# A nanobody against an eL8/eL30/eS12/Gadd45 domain protein

The target is a ribosomal protein eL8/eL30/eS12/Gadd45 domain-containing protein from Lactobacillales.

Target sequence: MESIDKKKALNLLGMATRARKLISGEEQVLQSIQKEKVNLVICTTNSSENTVKKIKNKCEYYEIPFIQQFTTEEVSQAIGKQRSIIAIADQGFTKSLMKMKGFNDMNE

Starting nanobody, numbered sequentially rather than by an antibody scheme: EVQLVESGGGLVQPGRSLTLSCAASGFTISTKVMGWYRQAPGKQRELVAAIWGRVTAAADSVKGRFTISRDNAKNSIYLQMNSLRPEDTALYYCAAGLRLSGFDYWGQGTQVTVSS

Backbone model:
């Protein structure tokens, strides 16, 4: 991810937090996956292997998109609290992230 | 081994419909960004449609005519192409992304030719 795109993506996480569309913390994210109320789960790149496996398996079972990207520091600074596991509960914010990935010719 | 295999291409008349399929193996598509790209001779490869969870998007040039869909049980995505035009003639590729930085895996492509 280009550094400009990373900054925009992290700012989007901050906006999702302020809009109350971001869920954070392992337990809260797991519960939200089970209730099928999330559109995307992100684990940080420096999350423990056991944590990543648990979250990823739950995402696969409930068919929730899962990525591993950003450091815990980057996410924590963007959302204003120390977290390595987050989820976006909004299609609009999720689609905006997809557009940042070089879906340049697509409109909402 | 990760593989993406496209099928369903062919020669069709303008105004007709065609369905492309892409079967994935070596990974589970349900948690990935999946997409269709096309490349016409002498042109750059362009994104046609993408799907990520319950979210889909399509290029303006095909919006309203092409629909991407996914069947997680078959580990496959599809592109329903309606009202085909000669300018839709291209080699169509299936792609899969594991990160937000783009698509990491590509199929070999299936040719779609729209001609009288």
């Amino acid at each position: 991810m280009e550094s400009i795109d990373k900054k925009k993506a992290l700012n989007l996480l901050g906006m999702a937090t302020r809009a109350r569309k971001l869920i954070s913390g392992e337990e809260q994210v797991l519960q939200s996956i089970q209730k099928e109320k999330v559109n995307l789960v992100i684990c940080t790149t420096n999350s423990s292997e056991n944590t990543v496996k648990k979250i990823k398996n739950k995402c696969e079972y409930y068919e929730i998109p899962f990525i591993q990207q950003f450091t815990t520091e980057e996410v924590s600074q963007a959302i204003g609290k120390q977290r390595s596991i987050i989820a976006i509960a909004d299609q609009g914010f999720t689609k905006s992230l997809m557009k940042m990935k070089g879906f340049n010719d697509m409109n909402e | 081994e990760v593989q993406l295999v496209e099928s369903g291409g062919g020669l069709v008349q303008p105004g007709r419909s065609l369905t492309l399929s892409c079967a994935a193996s070596g990974f589970t598509i349900s948690t990935k960004v999946m997409g269709w790209y096309r490349q016409a001779p002498g042109k750059q490869r362009e994104l046609v449609a993408a799907i990520w969870g319950r979210v889909t998007a399509a290029a303006d040039s095909v919006k309203g005519r092409f629909t991407i869909s996914r069947d997680n049980a078959k580990n496959s995505i599809y592109l329903q192409m309606n009202s085909l035009r000669p300018e839709d003639t291209a080699l169509y590729y299936c792609a899969a992304g594991l990160r937000l930085s783009g698509f990491d895996y590509w199929g070999q492509g299936t040719q779609v030719t729209v001609s009288s």

All structures and binding outcomes here are predictions, with no experimental measurements behind them.

## CDR2 and the flanking loops

The first candidate carries A58L and A59Y in the binder's CDR2, and the pair is predicted to be neutral. Neither position holds a steady contact with the target, either as alanine or with the larger side chain. Binder W52 loses its contact with target L97, and binder R54 its salt bridge to target E36, at no evident net cost. The starting design remains the parent sequence.

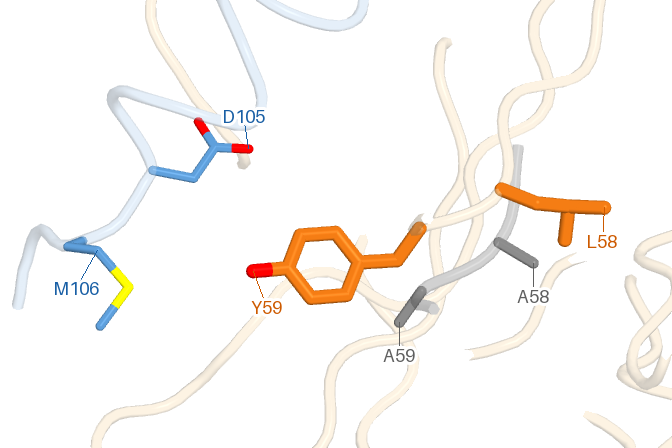
A58L and A59Y are shown with target D105 and M106, with old side chains in gray, new ones in orange and target residues in blue. Here and below, any dashes link polar atoms that lie close in one sampled model; the description keeps to bonds found in a majority of the models.

With G53L and T56E, also in CDR2, the modelled interface deteriorates. In the parent sequence, G53 only grazes target P65 and T56 only grazes target K95. The candidate cannot be placed reliably on the target, so there are no new contacts to show which change is responsible. Both are dropped.

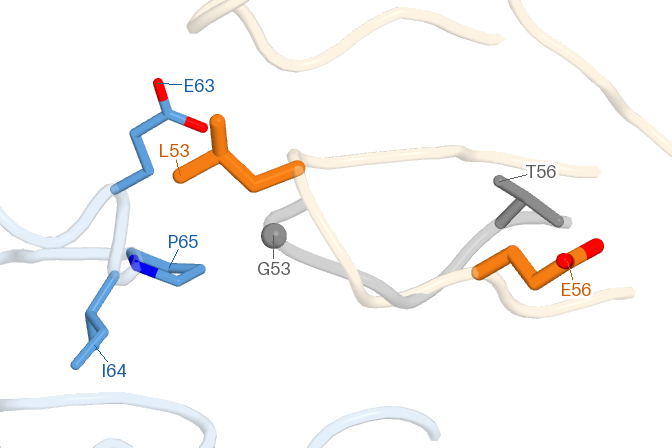
G53L and T56E are shown with target E63, I64 and P65.

Combining I29L in CDR1 with G53S has a neutral predicted effect. Binder position 29 has no lasting target contact with either side chain. Serine at 53 rests against target P65 more fully than glycine does, while the salt bridge from binder R54 to target E36 disappears. A small side chain seems to fit at 53 without offering a clear advantage, and the parent sequence stays.

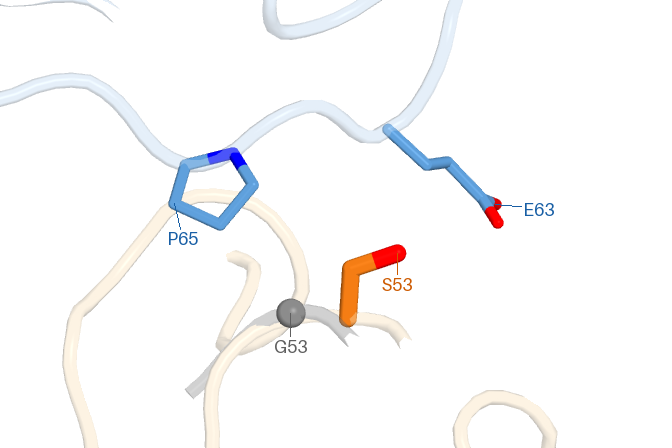
G53S is shown with target E63 and P65.

G102Y, in CDR3, leaves the modelled interface about as good as before. The glycine has no steady partner, whereas the tyrosine lies against target M106, and binder L100 also picks up target L97. The added hydrophobic contact brings no evident benefit, and the change is not kept.

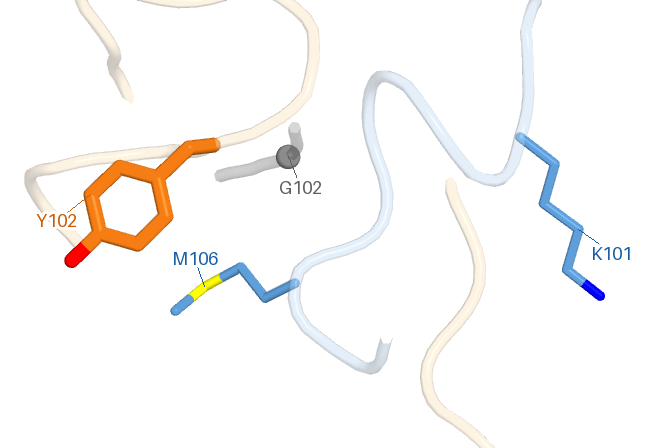
G102Y is shown with target K101 and M106.

The next candidate pairs A58Y in CDR2 with R99G in CDR3, and the predicted effect is positive. Binder position 58 still makes no steady contact. At 99, an arginine that only brushes target Q69 gives way to a glycine whose backbone hydrogen-bonds to target K101. Elsewhere, binder T31 gains target I64 and binder W52 loses target L97. Removing a long, positive side chain near a target lysine may help the loop settle, although this candidate does not separate the two changes. Both enter the parent sequence.

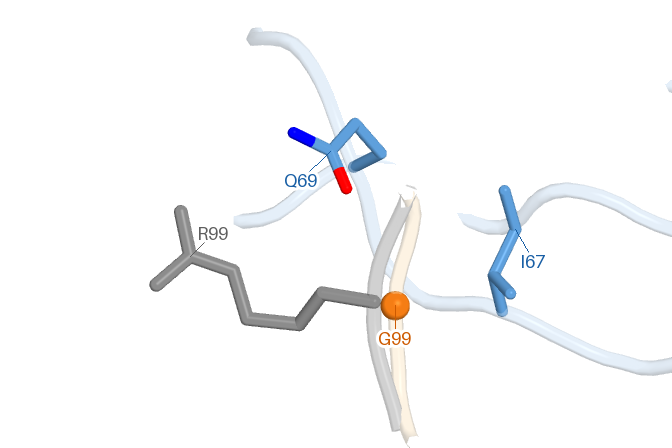
R99G is shown with target I67 and Q69.

## CDR1 and CDR3 along the target strand

S30D in CDR1 together with L100V in CDR3 is predicted to be strongly deleterious. In the parent sequence, S30 sits against target E63, while L100 nestles among target I4, I67, Q69 and F70 and hydrogen-bonds to Q69 through its backbone. No dependable pose emerges for the candidate. Aspartate may be repelled by the glutamate, and valine may be too short for the largely hydrophobic patch, but their shares of the loss are unknown. Neither is kept.

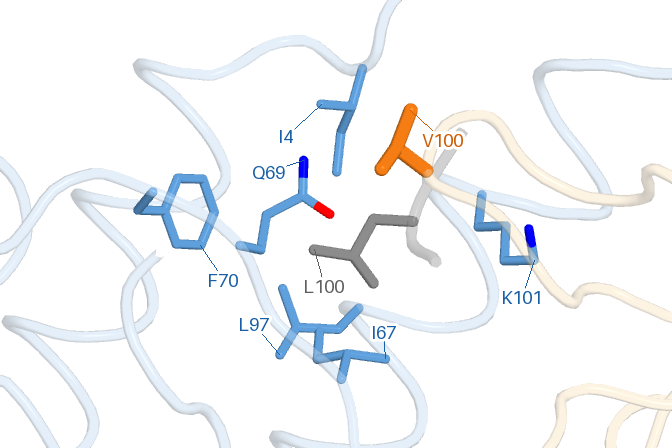
L100V is shown with the variant laid onto the earlier design's pose, among target I4, I67, Q69, F70, L97 and K101.

For T31N alone, the predicted effect is negative. The CDR1 threonine contacts target C59, E60, I64 and P65, and its backbone pairs with that of target F66, a strand residue. Asparagine only skims this surface and loses the hydrogen bond, and binder N72 no longer packs against target E63. In this parent sequence the compact, branched threonine appears to fit better, and it stays.

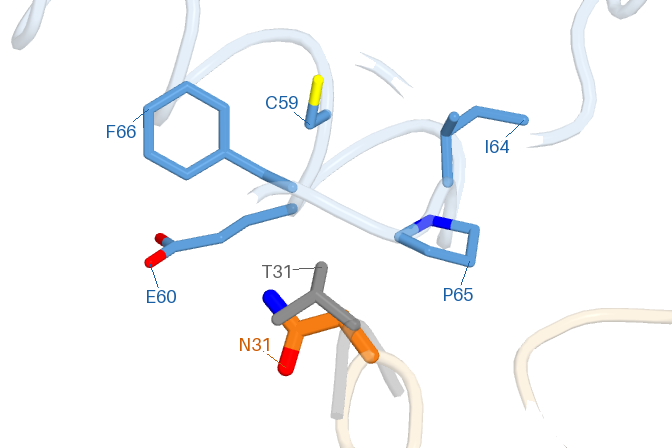
T31N is shown with target C59, E60, I64, P65 and F66.

The modelled interface deteriorates with F103P in the binder's CDR3. The phenylalanine lies against target K101, whereas the proline touches the target's own F103 instead. An aromatic ring can cover the hydrocarbon stem of a lysine, and proline both gives up that surface and restricts the backbone. Either effect could account for the result, and the change is dropped.

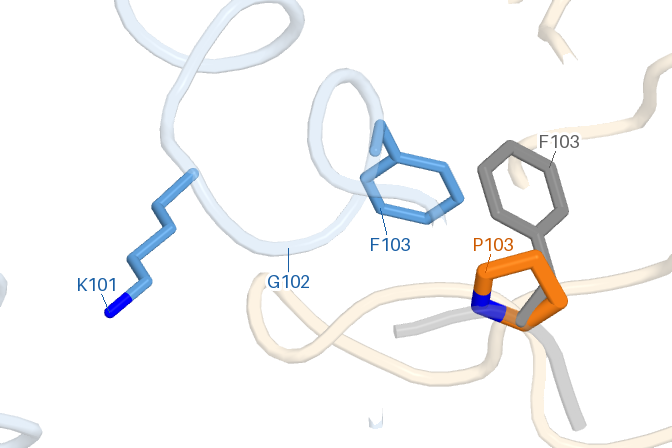
Binder F103P is shown with target K101, G102 and F103.

Changing two CDR3 residues, L100R and F103Q, has a large negative predicted effect. The arginine leaves the leucine's patch and makes only glancing contact with target D105, while the glutamine loses target K101 and finds no steady replacement. The whole binder shifts, and binder T31 loses both target C59 and its backbone bond to target F66. The parent sequence is unchanged.

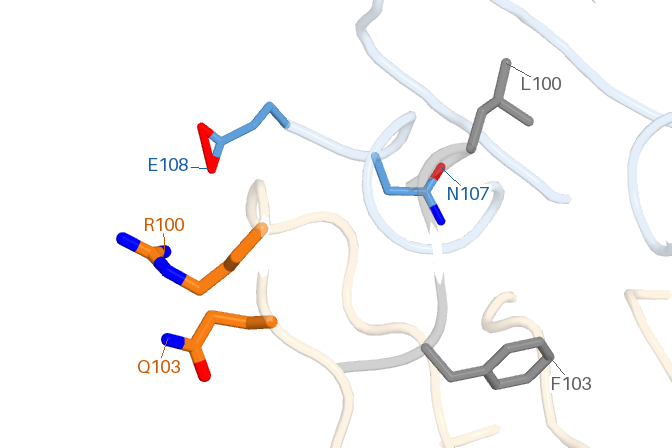
L100R and F103Q are shown with the old binder laid onto the new pose, alongside target N107 and E108.

L100R by itself is predicted to be deleterious. The arginine scarcely reaches target Q68 and Q69, and the pose again moves. Binder T31 gains target E63 but loses C59, E60 and the bond to F66, and binder K63 comes near the like charge of target K99. The patch around target I67 and F70 seems poorly suited to a charged side chain. The loss is smaller than with the double change, which suggests that F103Q adds harm of its own there. Leucine stays.

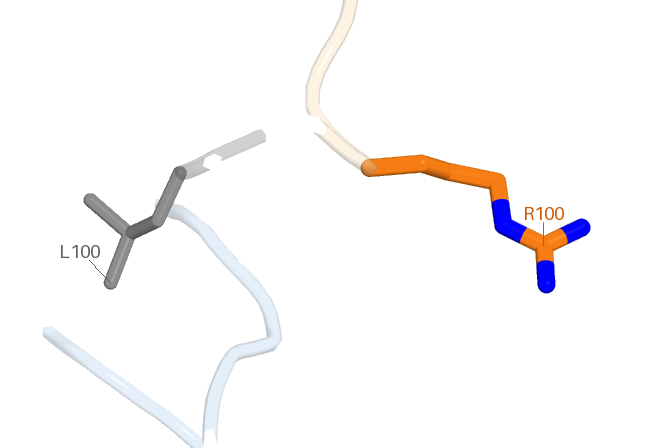
L100R is shown with the old binder laid onto the new pose, with no target residue near enough to be drawn.

## The target's N-terminus and the helix around M98

With S101D in CDR3, the modelled interface improves. The serine makes only faint contact with target E2, S3, I4, K101 and D105. Aspartate settles against target S3 and forms hydrogen bonds to the backbone of target I4 and to target Q69. A carboxylate is a good acceptor for amide groups, and here it plausibly ties CDR3 to the target's N-terminal segment and strand at once. D101 joins the parent sequence.

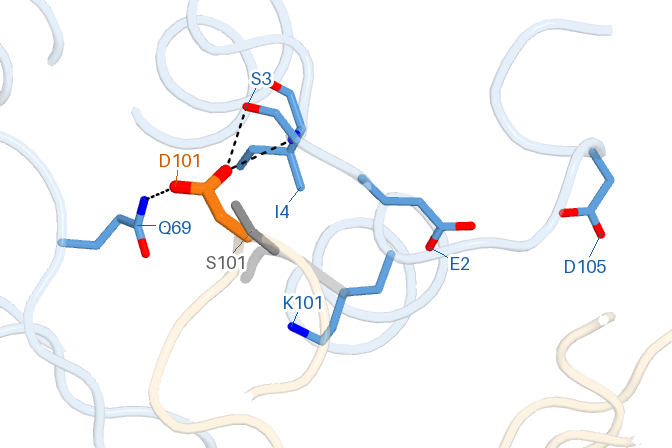
S101D is shown with target E2, S3, I4, Q69, K101 and D105.

The CDR1 pair T31N and V33Y is predicted to be beneficial. Tyrosine keeps the valine's contacts with target M98 and K101 and adds a hydrogen bond to the M98 backbone. Asparagine gives up the threonine's broader packing and its bond to target F66, but contacts target E63 and I64 and bonds to the I64 backbone. Binder N72 loses its packing against target E63. Since T31N alone is unfavorable in an earlier parent sequence, the tyrosine may drive the gain or help the asparagine find a new fit, though V33Y is not tested alone. Both changes are carried forward.

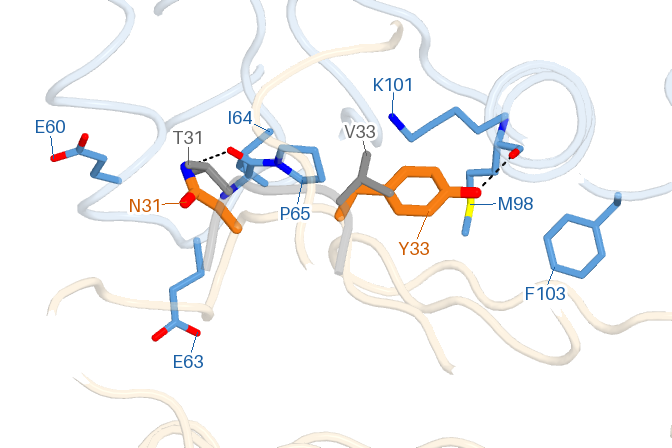
T31N and V33Y are shown with target E60, E63, I64, P65, M98, K101 and F103.

The reversion D101S has a strongly negative predicted effect. Aspartate contacts target M1 and S3 and bonds to target I4 and Q69, whereas serine merely brushes target Q69 and M106. The binder shifts, its Y33 losing target K101 and its L47 and A50 losing target F103. New contacts, including binder W52 with target F103 and binder R54 with the backbone of target E36, do not compensate. This supports a role for D101 in holding the pose, and it is retained.

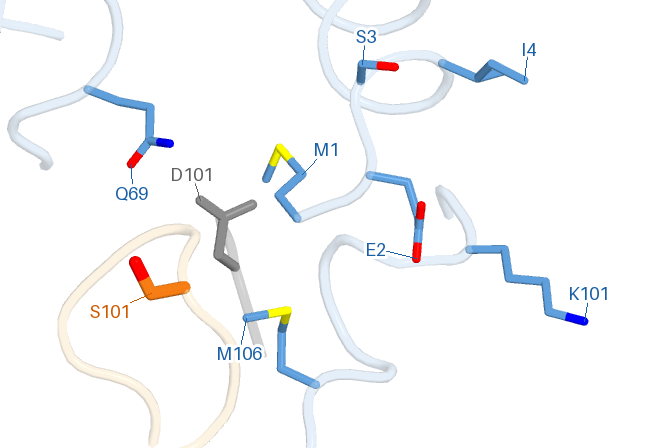
D101S is shown with target M1, E2, S3, I4, Q69, K101 and M106.

Y33L in CDR1 makes the modelled interface deteriorate sharply. Leucine still touches target M98 and K101 but has no hydroxyl to bond to the M98 backbone. Binder N31 also loses its bond to target I64, and binder A50 and A57 lose target F103. Hydrophobic contact alone appears insufficient at position 33 in this setting, where tyrosine seems to support neighboring contacts too. The parent sequence keeps Y33.

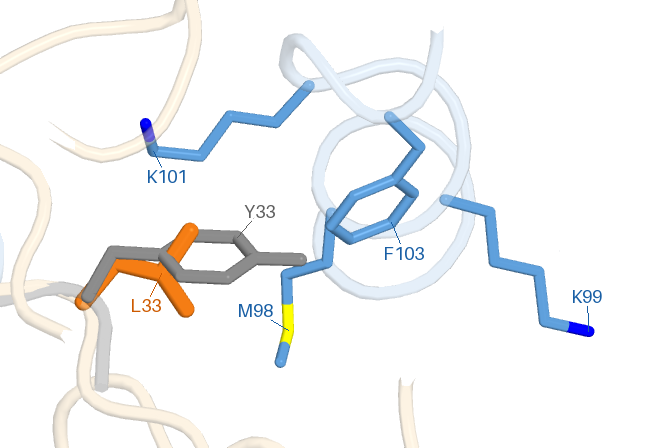
Y33L is shown with target M98, K99, K101 and F103.

A candidate with Y33F and G99R is predicted to be deleterious. Phenylalanine preserves the packing against target M98 and K101 but lacks the hydrogen bond. Arginine at 99 keeps the backbone bond to target K101, so that bond does not require glycine. However, binder L100 loses its own bond to target K101 and binder D101 its bond to target I4, while binder N31 gains target E60. The missing hydroxyl, a disturbed CDR3 or both may be responsible, and neither change is kept.

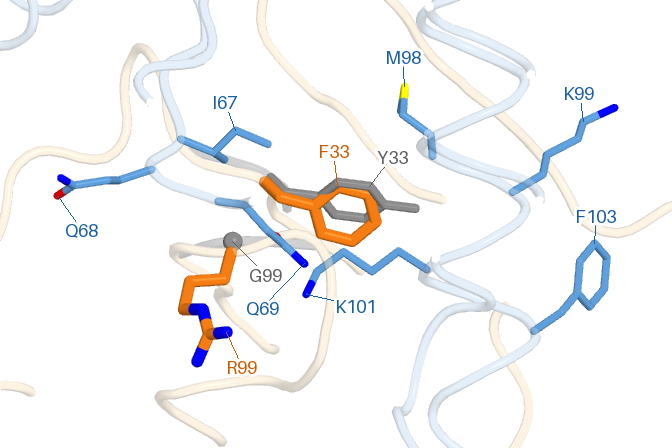
Y33F and G99R are shown with target I67, Q68, Q69, M98, K99, K101 and F103.

## The surface between target P65 and F103

For N31G in CDR1 with A57D in CDR2, the predicted effect is strongly negative. Glycine loses the asparagine's hold on target E63 and I64 and only grazes target P65 and F66. At 57, alanine lies against target K99 and F103, whereas aspartate contacts target K95. The pose shifts, with binder S30 losing target E63 and binder L47 losing target F103. Binder Y33 gains that phenylalanine but loses its bond to target M98. Both the missing side chain and a charge beside an aromatic patch are plausible causes, and the pair is dropped.

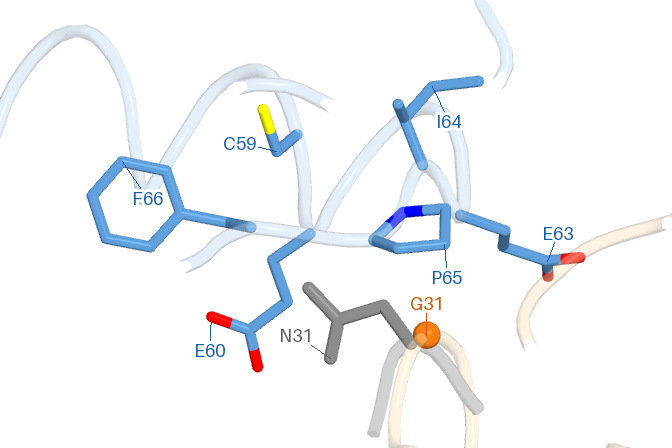
N31G is shown with target C59, E60, E63, I64, P65 and F66.

W52L in CDR2 with L100G in CDR3 is predicted to be highly deleterious. Leucine at 52 retains the tryptophan's contacts with target L40, P65 and M98 but not I67. Glycine at 100 loses the leucine's packing and backbone bonds, leaving slight contact with target I67 and Q68. The binder moves, its Y33 trading target K101 for target F103, which its L47 and A50 lose. Shrinking two hydrophobic side chains probably leaves the interface underfilled, although the cost of each is unresolved. The parent sequence stands.

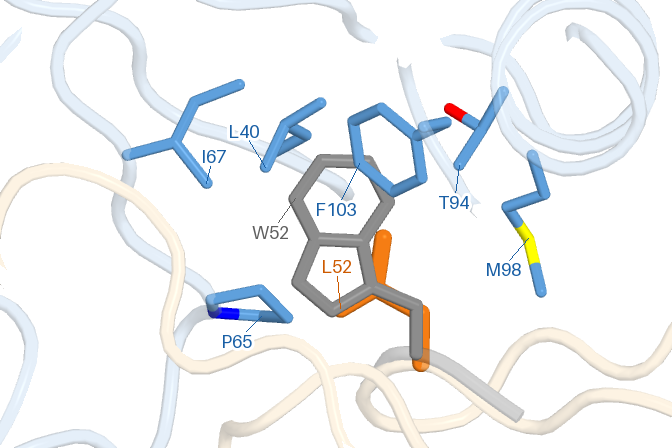
W52L is shown with target L40, P65, I67, T94, M98 and F103.

Y58M in CDR2 is predicted to be neutral. Tyrosine lightly touches target K99, F103 and E108, and methionine is just as loosely associated with target F103. This fits a peripheral role for position 58 and hints that R99G is the more useful half of the earlier A58Y and R99G pair. Y58 stays.

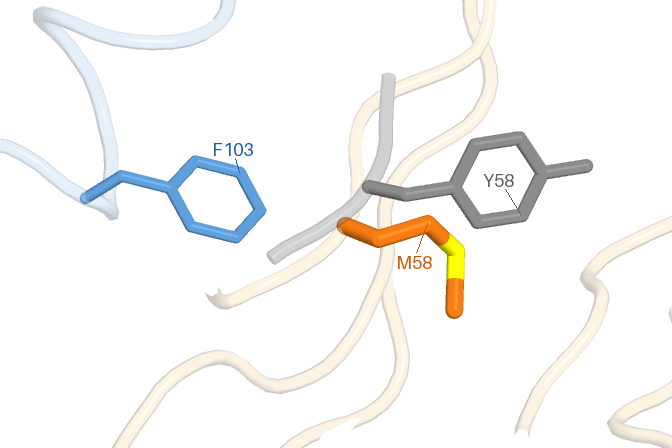
Y58M is shown with target F103.

## The interface as a whole

The highest-ranked design carries T31N, V33Y, A58Y, R99G and S101D. Its predicted interface is far better than that of the starting nanobody and is modelled with confidence.

Final sequence: EVQLVESGGGLVQPGRSLTLSCAASGFTISNKYMGWYRQAPGKQRELVAAIWGRVTAYADSVKGRFTISRDNAKNSIYLQMNSLRPEDTALYYCAAGLGLDGFDYWGQGTQVTVSS

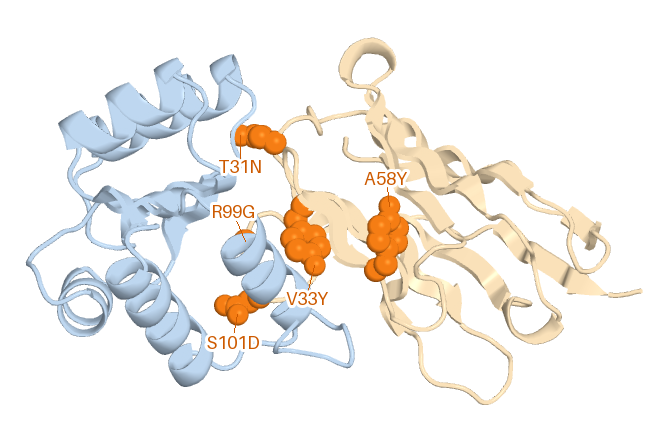
The whole final complex is shown with the target in pale blue, the binder in pale orange and side chains that differ from the start as orange spheres.

The predictions favor a binder that combines hydrophobic packing with hydrogen bonds to the target's backbone. In CDR3, they favor leucine at 100 against target I4, I67 and F70, aspartate at 101 bonding to target I4 and Q69, and phenylalanine at 103 against target K101. Glycine at 99 also appears helpful, though the evidence comes from paired changes.

In CDR1, they favor tyrosine at 33, which both packs against the target helix and bonds to its backbone at M98. Position 31 depends on context: threonine is preferred in a parent sequence with V33 and S101, while asparagine bonds to target I64 in one with Y33 and D101. In CDR2, the best model places W52 over target L40, P65, I67 and M98, and V55 along the helix. Binder A50, A57 and A59, with framework L47, gather around target F103, although none of these CDR2 or framework contacts is tested by a single change.

The predictions argue against arginine at binder position 100, serine at 101, leucine at 33 and proline at 103. Paired changes also caution against shrinking residues 52 or 100, removing the side chain at 31, and placing acidic residues at 30, 56 or 57. Extra bulk at binder positions 58, 59 and 102 shows no clear predicted benefit of its own.